User: The target is the FKBP-type PPIase domain of Mesomycoplasma hyopneumoniae trigger factor.

Target sequence: GDVINFNFKGFIDDEPFDGGEGENFDLRIGSNSFIAGFEEQLVGLEIKKEADIYVTFPENYQVHTYANKKARFRVKINKIKENQPA

Starting antibody Fv, numbered sequentially along each chain: VH: EVQLVQSGAEVKKPGESLKISCKGSGYIFTQSLTAWVRQMPGKGLEWMGMIILIDDDIRYSPSFQGQVTISADKSITTAYLQWSSLKASDTAMYYCARQGFVIHRALAYWGQGTLVTVSS VL: DIVMTQTPLSSPVTLGQPASISCRSSQSLTDDYGQRYLSWLQQRPGQPPRLLIYKGINRASGVPDRFSGSGAGTDFTLKISRVEAEDVGVYYCMQTLKTPYTFGGGTKVEIK

Predicted structure:
């Protein structure tokens, strides 16, 4: 799938949290590298426009305090990089 | 800007104690995950353990359990690695590293390393 | 403990030619949700390690396009499409599926 380059900032209960922010982050669609539900909401967003994405951390998340917590991610897609055919 | 700055090189004798430090800046230290990694001279990387501050959780590799103590001082955003009694086999480079972004467990940010030399 | 085996141990490469590094784990690093708990690190001579690839296939910020990761389960590959002089160093895979986290033994890339 395509690679989306984007900026993001995450909030739990309207508070930023450590590791919740990134710039120029590459994510291959279909890689399942972000929290479940995140990729699906990222697809179809307008490039260079802020949008909110809502996800829930999995129950087996590494940081126990955040497990099962709902997070809001403010995202902005910078560019969509080409699909890399085999 | 995320930075991890480690304390300077140490030359010690067997049996002496030592506490080395890793000062973090540019991130929410009190919620962070900091790992310690050993690299013996000419050898590969070894994960020693980590501290997850928001959970008050410290996890050690079995190879290092009881050999070192990992701790932190949140008020000065500093993580520590310490030995109560050094051995010559503790001679190595020691790195601190911070886990990067919310979804991956990769060590995205590294300190410059602290060389510890233990010899008679 | 999850054992990580890297091959080759040494990879002398002609400048501008590709390099390929393999990492095999003693158990699957892919969870039930498809998450890959494998990263690749580069350690240039005299420097601390640097993250290249996270979650098996994603480049870390600032890493050139010539680096790519692939694989799943127990078999992962790091490729450098055209080796440059600055790519000399030792490359490590690292699993973070479960503690203790473990590294592969390293692969030395050098220009021949």
């Amino acid at each position: 799938g395509d690679v989306i380059n984007f900026n993001f900032k995450g909030f739990i209960d309207d508070e930023p949290f450590d590791g919740g922010e990134g710039e120029n982050f590459d994510l291959r669609i279909g890689s399942n590298s972000f929290i479940a539900g995140f990729e699906e909401q990222l697809v179809g967003l307008e490039i260079k426009k802020e949008a909110d994405i809502y996800v829930t951390f999995p129950e087996n998340y590494q940081v126990h305090t955040y497990a099962n917590k709902k997070a809001r991610f403010r995202v902005k897609i910078n560019k969509i990089k080409e699909n890399q055919p085999a | 800007e995320v930075q991890l700055v480690q304390s300077g090189a140490e030359v010690k004798k067997p049996g002496e104690s030592l506490k080395i430090s890793c000062k973090g800046s540019g991130y929410i230290f009190t919620q962070s995950l900091t790992a310690w990694v050993r690299q013996m001279p000419g050898k590969g990387l070894e994960w020693m353990g980590m501290i997850i501050l928001i959970d008050d959780d410290i996890r050690y590799s079995p190879s290092f359990q009881g050999q070192v103590t990992i701790s932190a001082d949140k008020s000065i955003t500093t993580a520590y690695l310490q030995w109560s009694s050094l051995k010559a086999s503790d001679t190595a480079m020691y790195y601190c590293a911070r886990q990067g972004f919310v979804i991956h467990r990769a060590l995205a940010y590294w300190g410059q390393g602290t060389l510890v030399t233990v010899s008679s | 403990d999850i054992v990580m085996t890297q091959t080759p141990l040494s990879s002398p490469v002609t400048l501008g030619q590709p390099a390929s590094i393999s990492c095999r784990s003693s158990q699957s690093l892919t969870d039930d949700y498809g998450q890959r708990y494998l990263s690749w690190l580069q350690q240039r001579p005299g420097q601390p390690p640097r993250l290249l690839i996270y979650k098996g296939i994603n480049r870390a910020s600032g890493v050139p396009d010539r680096f790519s990761g692939s694989g799943a389960g127990t078999d992962f590959t790091l490729k450098i499409s055209r080796v440059e002089a600055e790519d000399v160093g030792v490359y490590y895979c690292m699993q973070t599926l479960k503690t203790p986290y473990t590294f592969g033994g390293g692969t030395k890339v050098e220009i021949k």

Expert: All structures and binding outcomes here are predictions, without experimental support.

User: Heavy-chain Q31 hydrogen-bonds to target D18 and Y66. Target Q62 grazes heavy-chain L33 and hydrogen-bonds to light-chain Y101. How does heavy-chain Q31W/L33Q with light-chain Y101K change affinity?

Expert: It probably lowers it sharply. No reliable pose emerges, though lost hydrogen bonds may contribute.

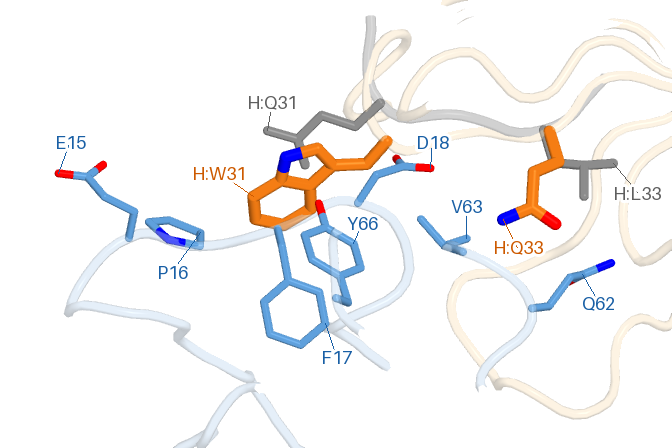
Heavy-chain Q31W/L33Q overlaid on the parent pose near target D18, Q62 and Y66, with old side chains gray, new ones orange and target residues blue. In every panel, a dashed line is a polar contact in that particular model; the text goes by what most predictions agree on, which may be fewer bonds.

User: Heavy-chain S32 grazes target D18, I54 lies against target T65 and Y66, and D55 hydrogen-bonds to target H64 and T65. Should we expect S32N/I54Y/D55L to improve the binder?

Expert: No, expect a steep decline, with no dependable pose. Leucine cannot reproduce aspartate's hydrogen bonds to the target helix, which may matter.

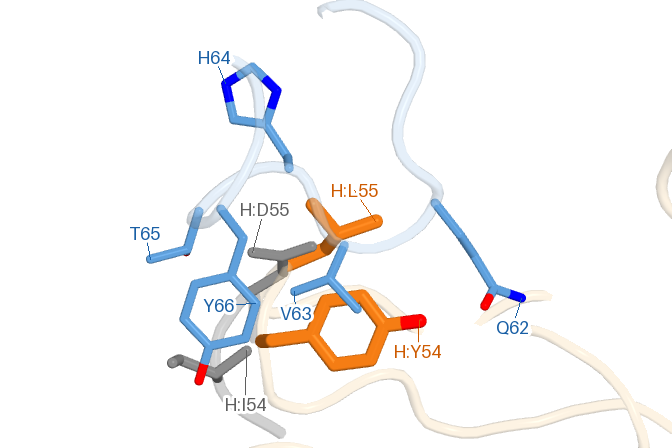
Heavy-chain I54Y/D55L overlaid on the parent pose near target H64, T65 and Y66.

User: Heavy-chain Q31 and S32 meet target D18, while Q99 hydrogen-bonds to target Q62. Would Q31E/S32A/Q99L outcompete the parent sequence?

Expert: Plausibly not; they look evenly matched, so the parent stays. In a shifted pose, E31 keeps the bond to target D18 but not Y66, and L99 disengages. New packing on target Y61 and V63 may compensate.

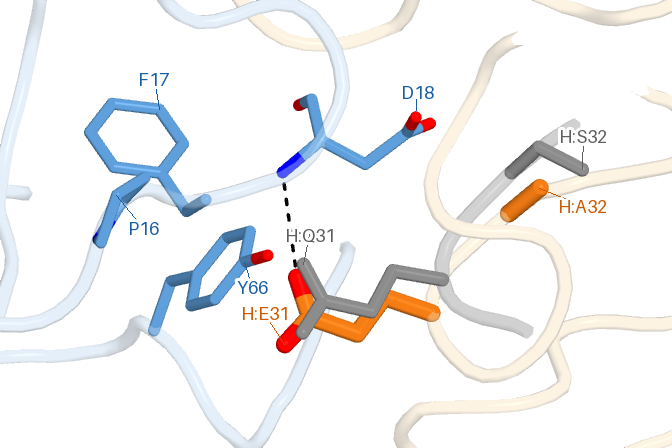
Heavy-chain Q31E/S32A beside target D18 and Y66.

User: Heavy-chain S32, I52 and F101 touch target D18, V63 and F8, respectively. Would S32R/I52F/F101I be expected to raise or lower binding?

Expert: Lower it greatly, most likely. The larger R32 and F52 might crowd the interface, but no trustworthy pose shows this.

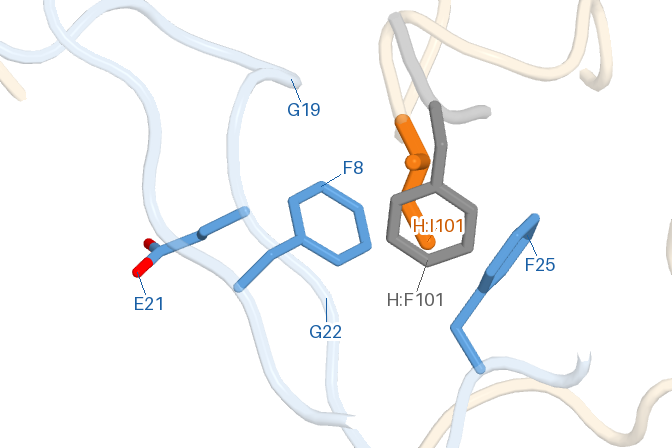
Heavy-chain F101I near target F8 and F25.

User: Heavy-chain D55 holds target H64 and T65, G100 skims target G19, and F101 contacts target F8. How does D55E/G100L/F101V change affinity?

Expert: It probably raises it, and this variant becomes the parent sequence. E55 preserves the helix hydrogen bonds, and L100 makes only light contact. V101 rests against target G19 and Y66, its backbone bonding to target Y61. The smaller side chain may help CDR-H3 settle, though its effect is not isolated.

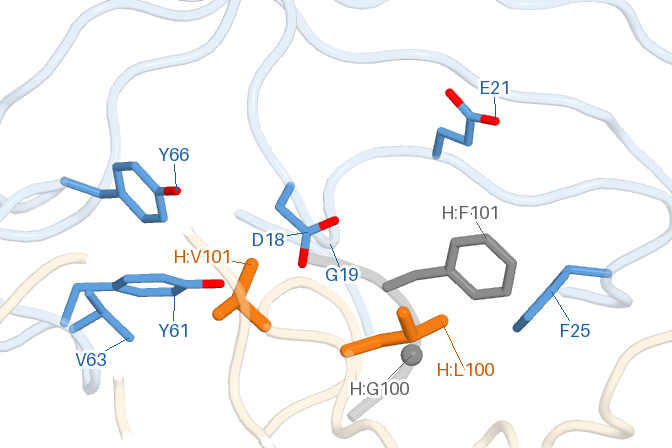
Heavy-chain G100L/F101V near target G19, Y61 and Y66, with the earlier binder overlaid on the new pose.

User: Besides those heavy-chain V101 contacts, light-chain I57 touches target R28 and S31, and N58 hydrogen-bonds to target R28 and S33. Should heavy-chain V101D with light-chain I57Y/N58D improve things?

Expert: No, expect a large decline. The pose is uncertain, but burying aspartate where valine packs could be costly.

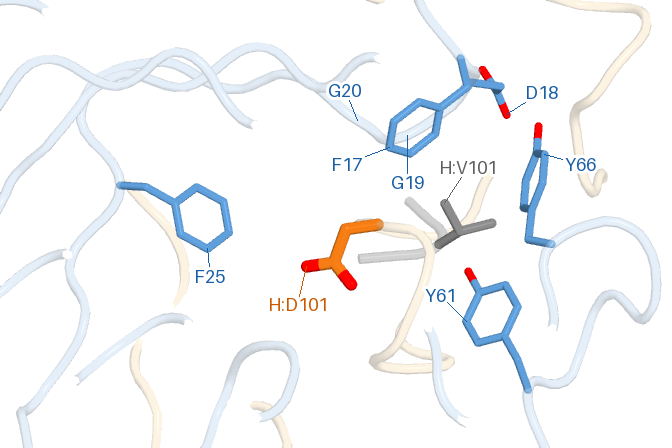
Heavy-chain V101D among target G19, Y61 and Y66.

User: Heavy-chain E55 and V101 contact the target helix, while R105 hydrogen-bonds to target Q62. Would E55D/V101L/R105D outcompete the parent sequence?

Expert: Plausibly not; they are predicted to be comparable, and the parent stays. D55 keeps the helix bonds, L101 meets target V63, and D105 loses contact. Other antibody residues bond to target Q62, perhaps making R105 dispensable.

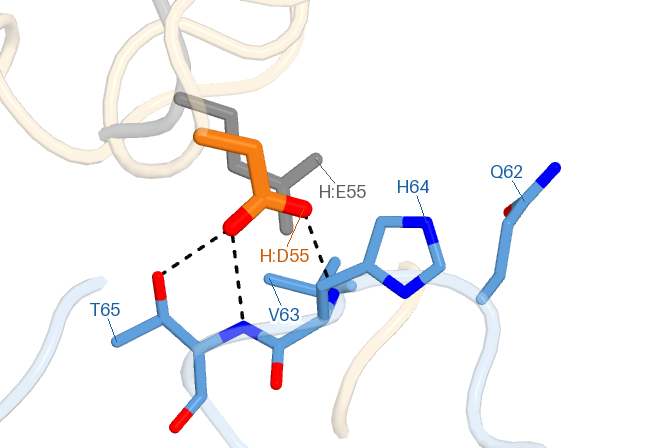
Heavy-chain E55D beside target H64 and T65.

User: Heavy-chain S32 brushes target D18, and R105 engages target Q62. Would S32F/R105L be expected to raise or lower binding?

Expert: Lower it substantially, most likely. L105 touches target Q62 without hydrogen bonding, F32 adds no packing, and heavy-chain I28 loses target F17. Since R105 appears replaceable, bulk at position 32 is the likelier problem.

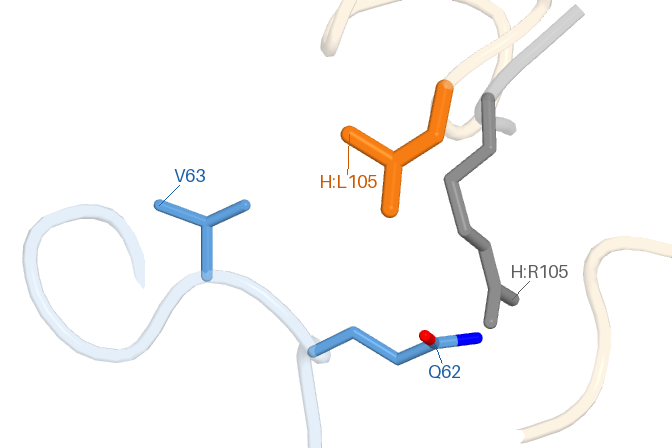
Heavy-chain R105L near target Q62 and V63.

User: Heavy-chain Y27 grazes target D18, heavy-chain I103 contacts target F25 and F34, and light-chain I57 meets target R28 and S31. How does heavy-chain Y27I/I103V with light-chain I57V change affinity?

Expert: It probably falls considerably. V103 retains only target F34, V57 makes faint contact, and heavy-chain I28 loses target F17 and D18. The interface may be loosening in several places together.

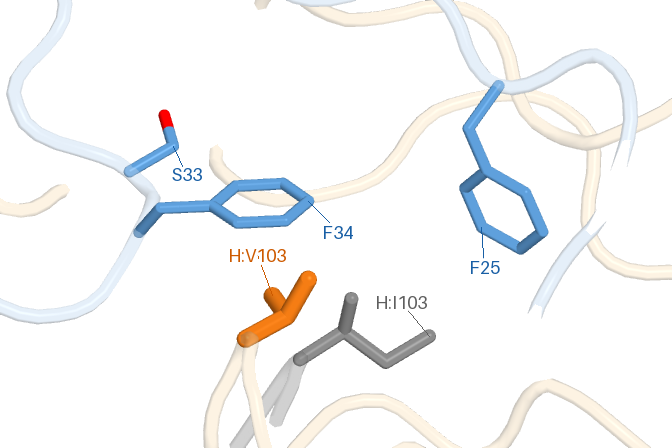
Heavy-chain I103V beside target F25 and F34.

User: Light-chain K55 and N58 hydrogen-bond to the target backbone at S33 and R28, respectively. If we introduce K55Q/N58T, should the binder improve?

Expert: No, expect a marked decline. Both replacements touch target S33, but those backbone bonds vanish, as does heavy-chain V102's bond to target G19. The original side chains' reach seems important.

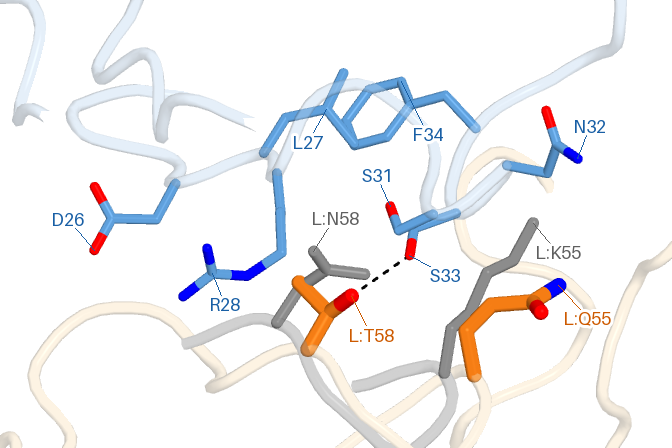
Light-chain K55Q/N58T near target R28 and S33.

User: Heavy-chain I103 lies against target F25 and F34, and R105 bonds to target Q62. Would I103V/R105G outcompete the parent sequence?

Expert: Yes, plausibly by a wide margin, making it the new parent. V103 keeps target F34, and G105 has no steady contact. Heavy-chain V101 gains a backbone bond to target G19, and H104 packs against target Q62. Glycine may let the loop seat better, and V103 now looks a less likely cause of the earlier loss.

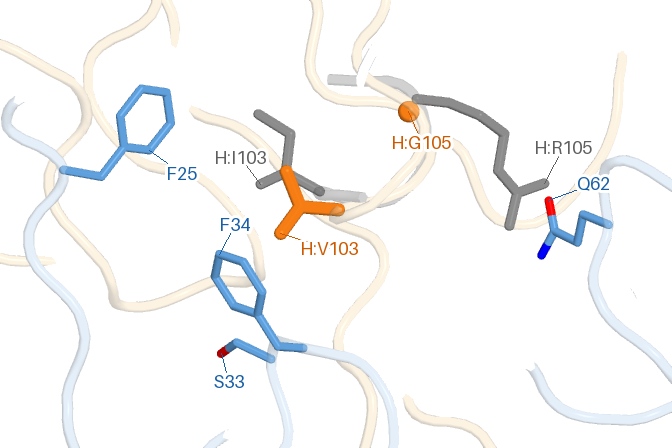
Heavy-chain I103V/R105G near target F34 and Q62.

User: Heavy-chain Q31 bonds to target D18's backbone, while R59 grazes target Q62 and H104 hydrogen-bonds to it. Would Q31N/R59Q/H104V be expected to raise or lower binding?

Expert: Lower it severely, most likely. N31 instead touches target Y66, V104 meets target Y61, and Q59 disengages. Asparagine may be too short for the backbone bond that glutamine and glutamate both make.

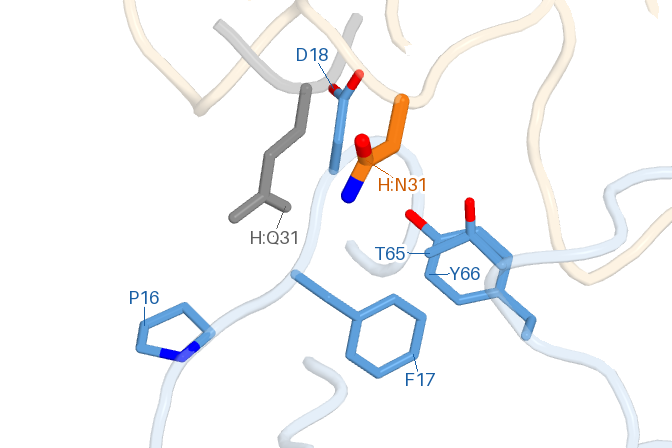
Heavy-chain Q31N near target D18 and Y66.

User: Light-chain Y37 skims target Q62, R59 salt-bridges to target D26, and S61 hydrogen-bonds to target E23. How does Y37D/R59N/S61A change affinity?

Expert: It probably leaves it unchanged, so the parent stays. Those interactions disappear, but N59 keeps a backbone bond to target D26, and A61 still touches target F25. Removing a positive charge near target K81 may offset the losses.

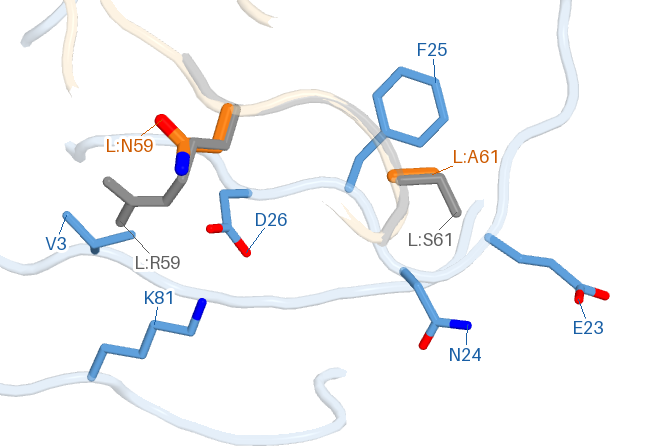
Light-chain R59N/S61A near target F25, D26 and K81.

User: Target Q62 hydrogen-bonds to heavy-chain H104 and brushes light-chain Y37, while light-chain L29 has no steady contact. Should heavy-chain H104F with light-chain L29V/Y37F improve the binder?

Expert: Yes, improvement is expected, and these substitutions carry forward. Both phenylalanines press against target Q62, with F104 also reaching target V63. Broader nonpolar packing may outweigh the lost hydrogen bond.

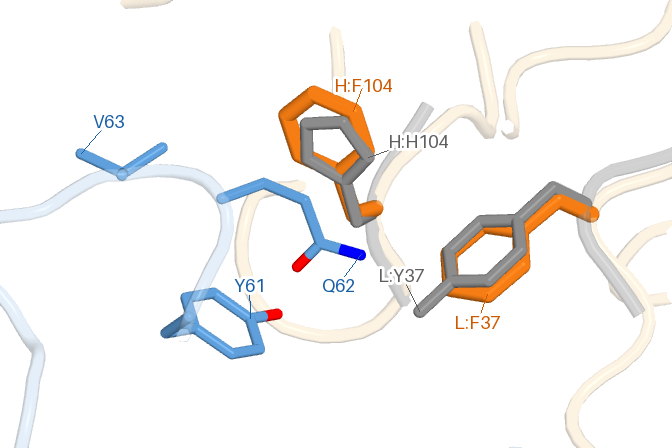
Heavy-chain H104F and light-chain Y37F beside target Q62 and V63.

User: Heavy-chain L100 now contacts target G19 and F25, V103 touches target F34, and light-chain R59 pairs with target D26. Would heavy-chain L100V/V103H with light-chain R59L outcompete the parent sequence?

Expert: No, plausibly it would lose heavily. V100 scarcely reaches target G19, H103 moves to target F25, and L59 detaches. Heavy-chain V101 also loses its bond to target G19, suggesting a displaced loop.

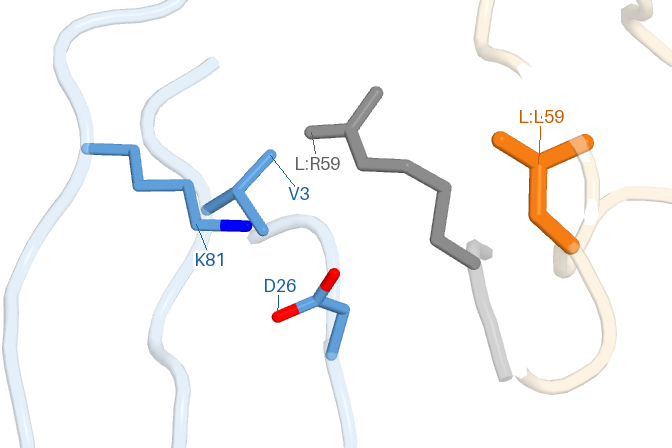
Light-chain R59L near target D26 and K81.

User: Which design comes out best?

Expert: The one carrying heavy-chain D55E/G100L/F101V/I103V/H104F/R105G and light-chain L29V/Y37F, predicted to bind far better than the start: VH: EVQLVQSGAEVKKPGESLKISCKGSGYIFTQSLTAWVRQMPGKGLEWMGMIILIEDDIRYSPSFQGQVTISADKSITTAYLQWSSLKASDTAMYYCARQLVVVFGALAYWGQGTLVTVSS VL: DIVMTQTPLSSPVTLGQPASISCRSSQSVTDDYGQRFLSWLQQRPGQPPRLLIYKGINRASGVPDRFSGSGAGTDFTLKISRVEAEDVGVYYCMQTLKTPYTFGGGTKVEIK

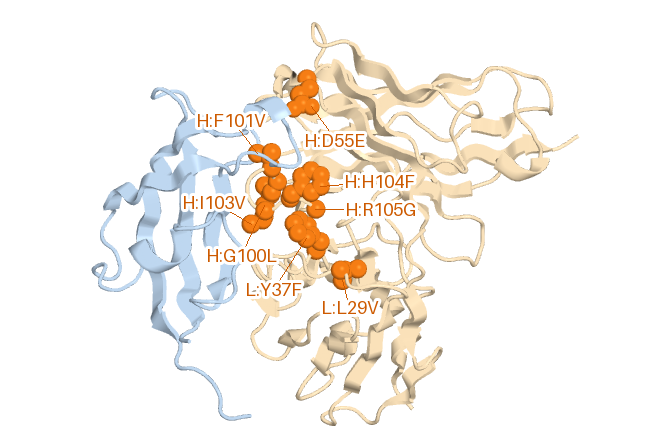
The final complex, with the target pale blue, the binder pale orange and substituted side chains as orange spheres.

User: What does this target want from a binder?

Expert: The predictions favor a hydrophobic CDR-H3 whose backbone bonds to target G19 and Y61: leucine at heavy-chain 100, valines at 101 to 103 against the target's aromatic residues, phenylalanine at 104 and glycine at 105. They also favor heavy-chain I28 against target F17, glutamine or glutamate at 31, a small residue at 32, and either acid at 55 for the target helix. On the light-chain side, they favor K55 and N58 for hydrogen bonds to the target backbone, and arginine or asparagine at 59.

They disfavor bulk at heavy-chain 32, charge at heavy-chain 101, and substitutions that break bonds to the target backbone. Because every variant combines substitutions, these individual preferences remain inferences.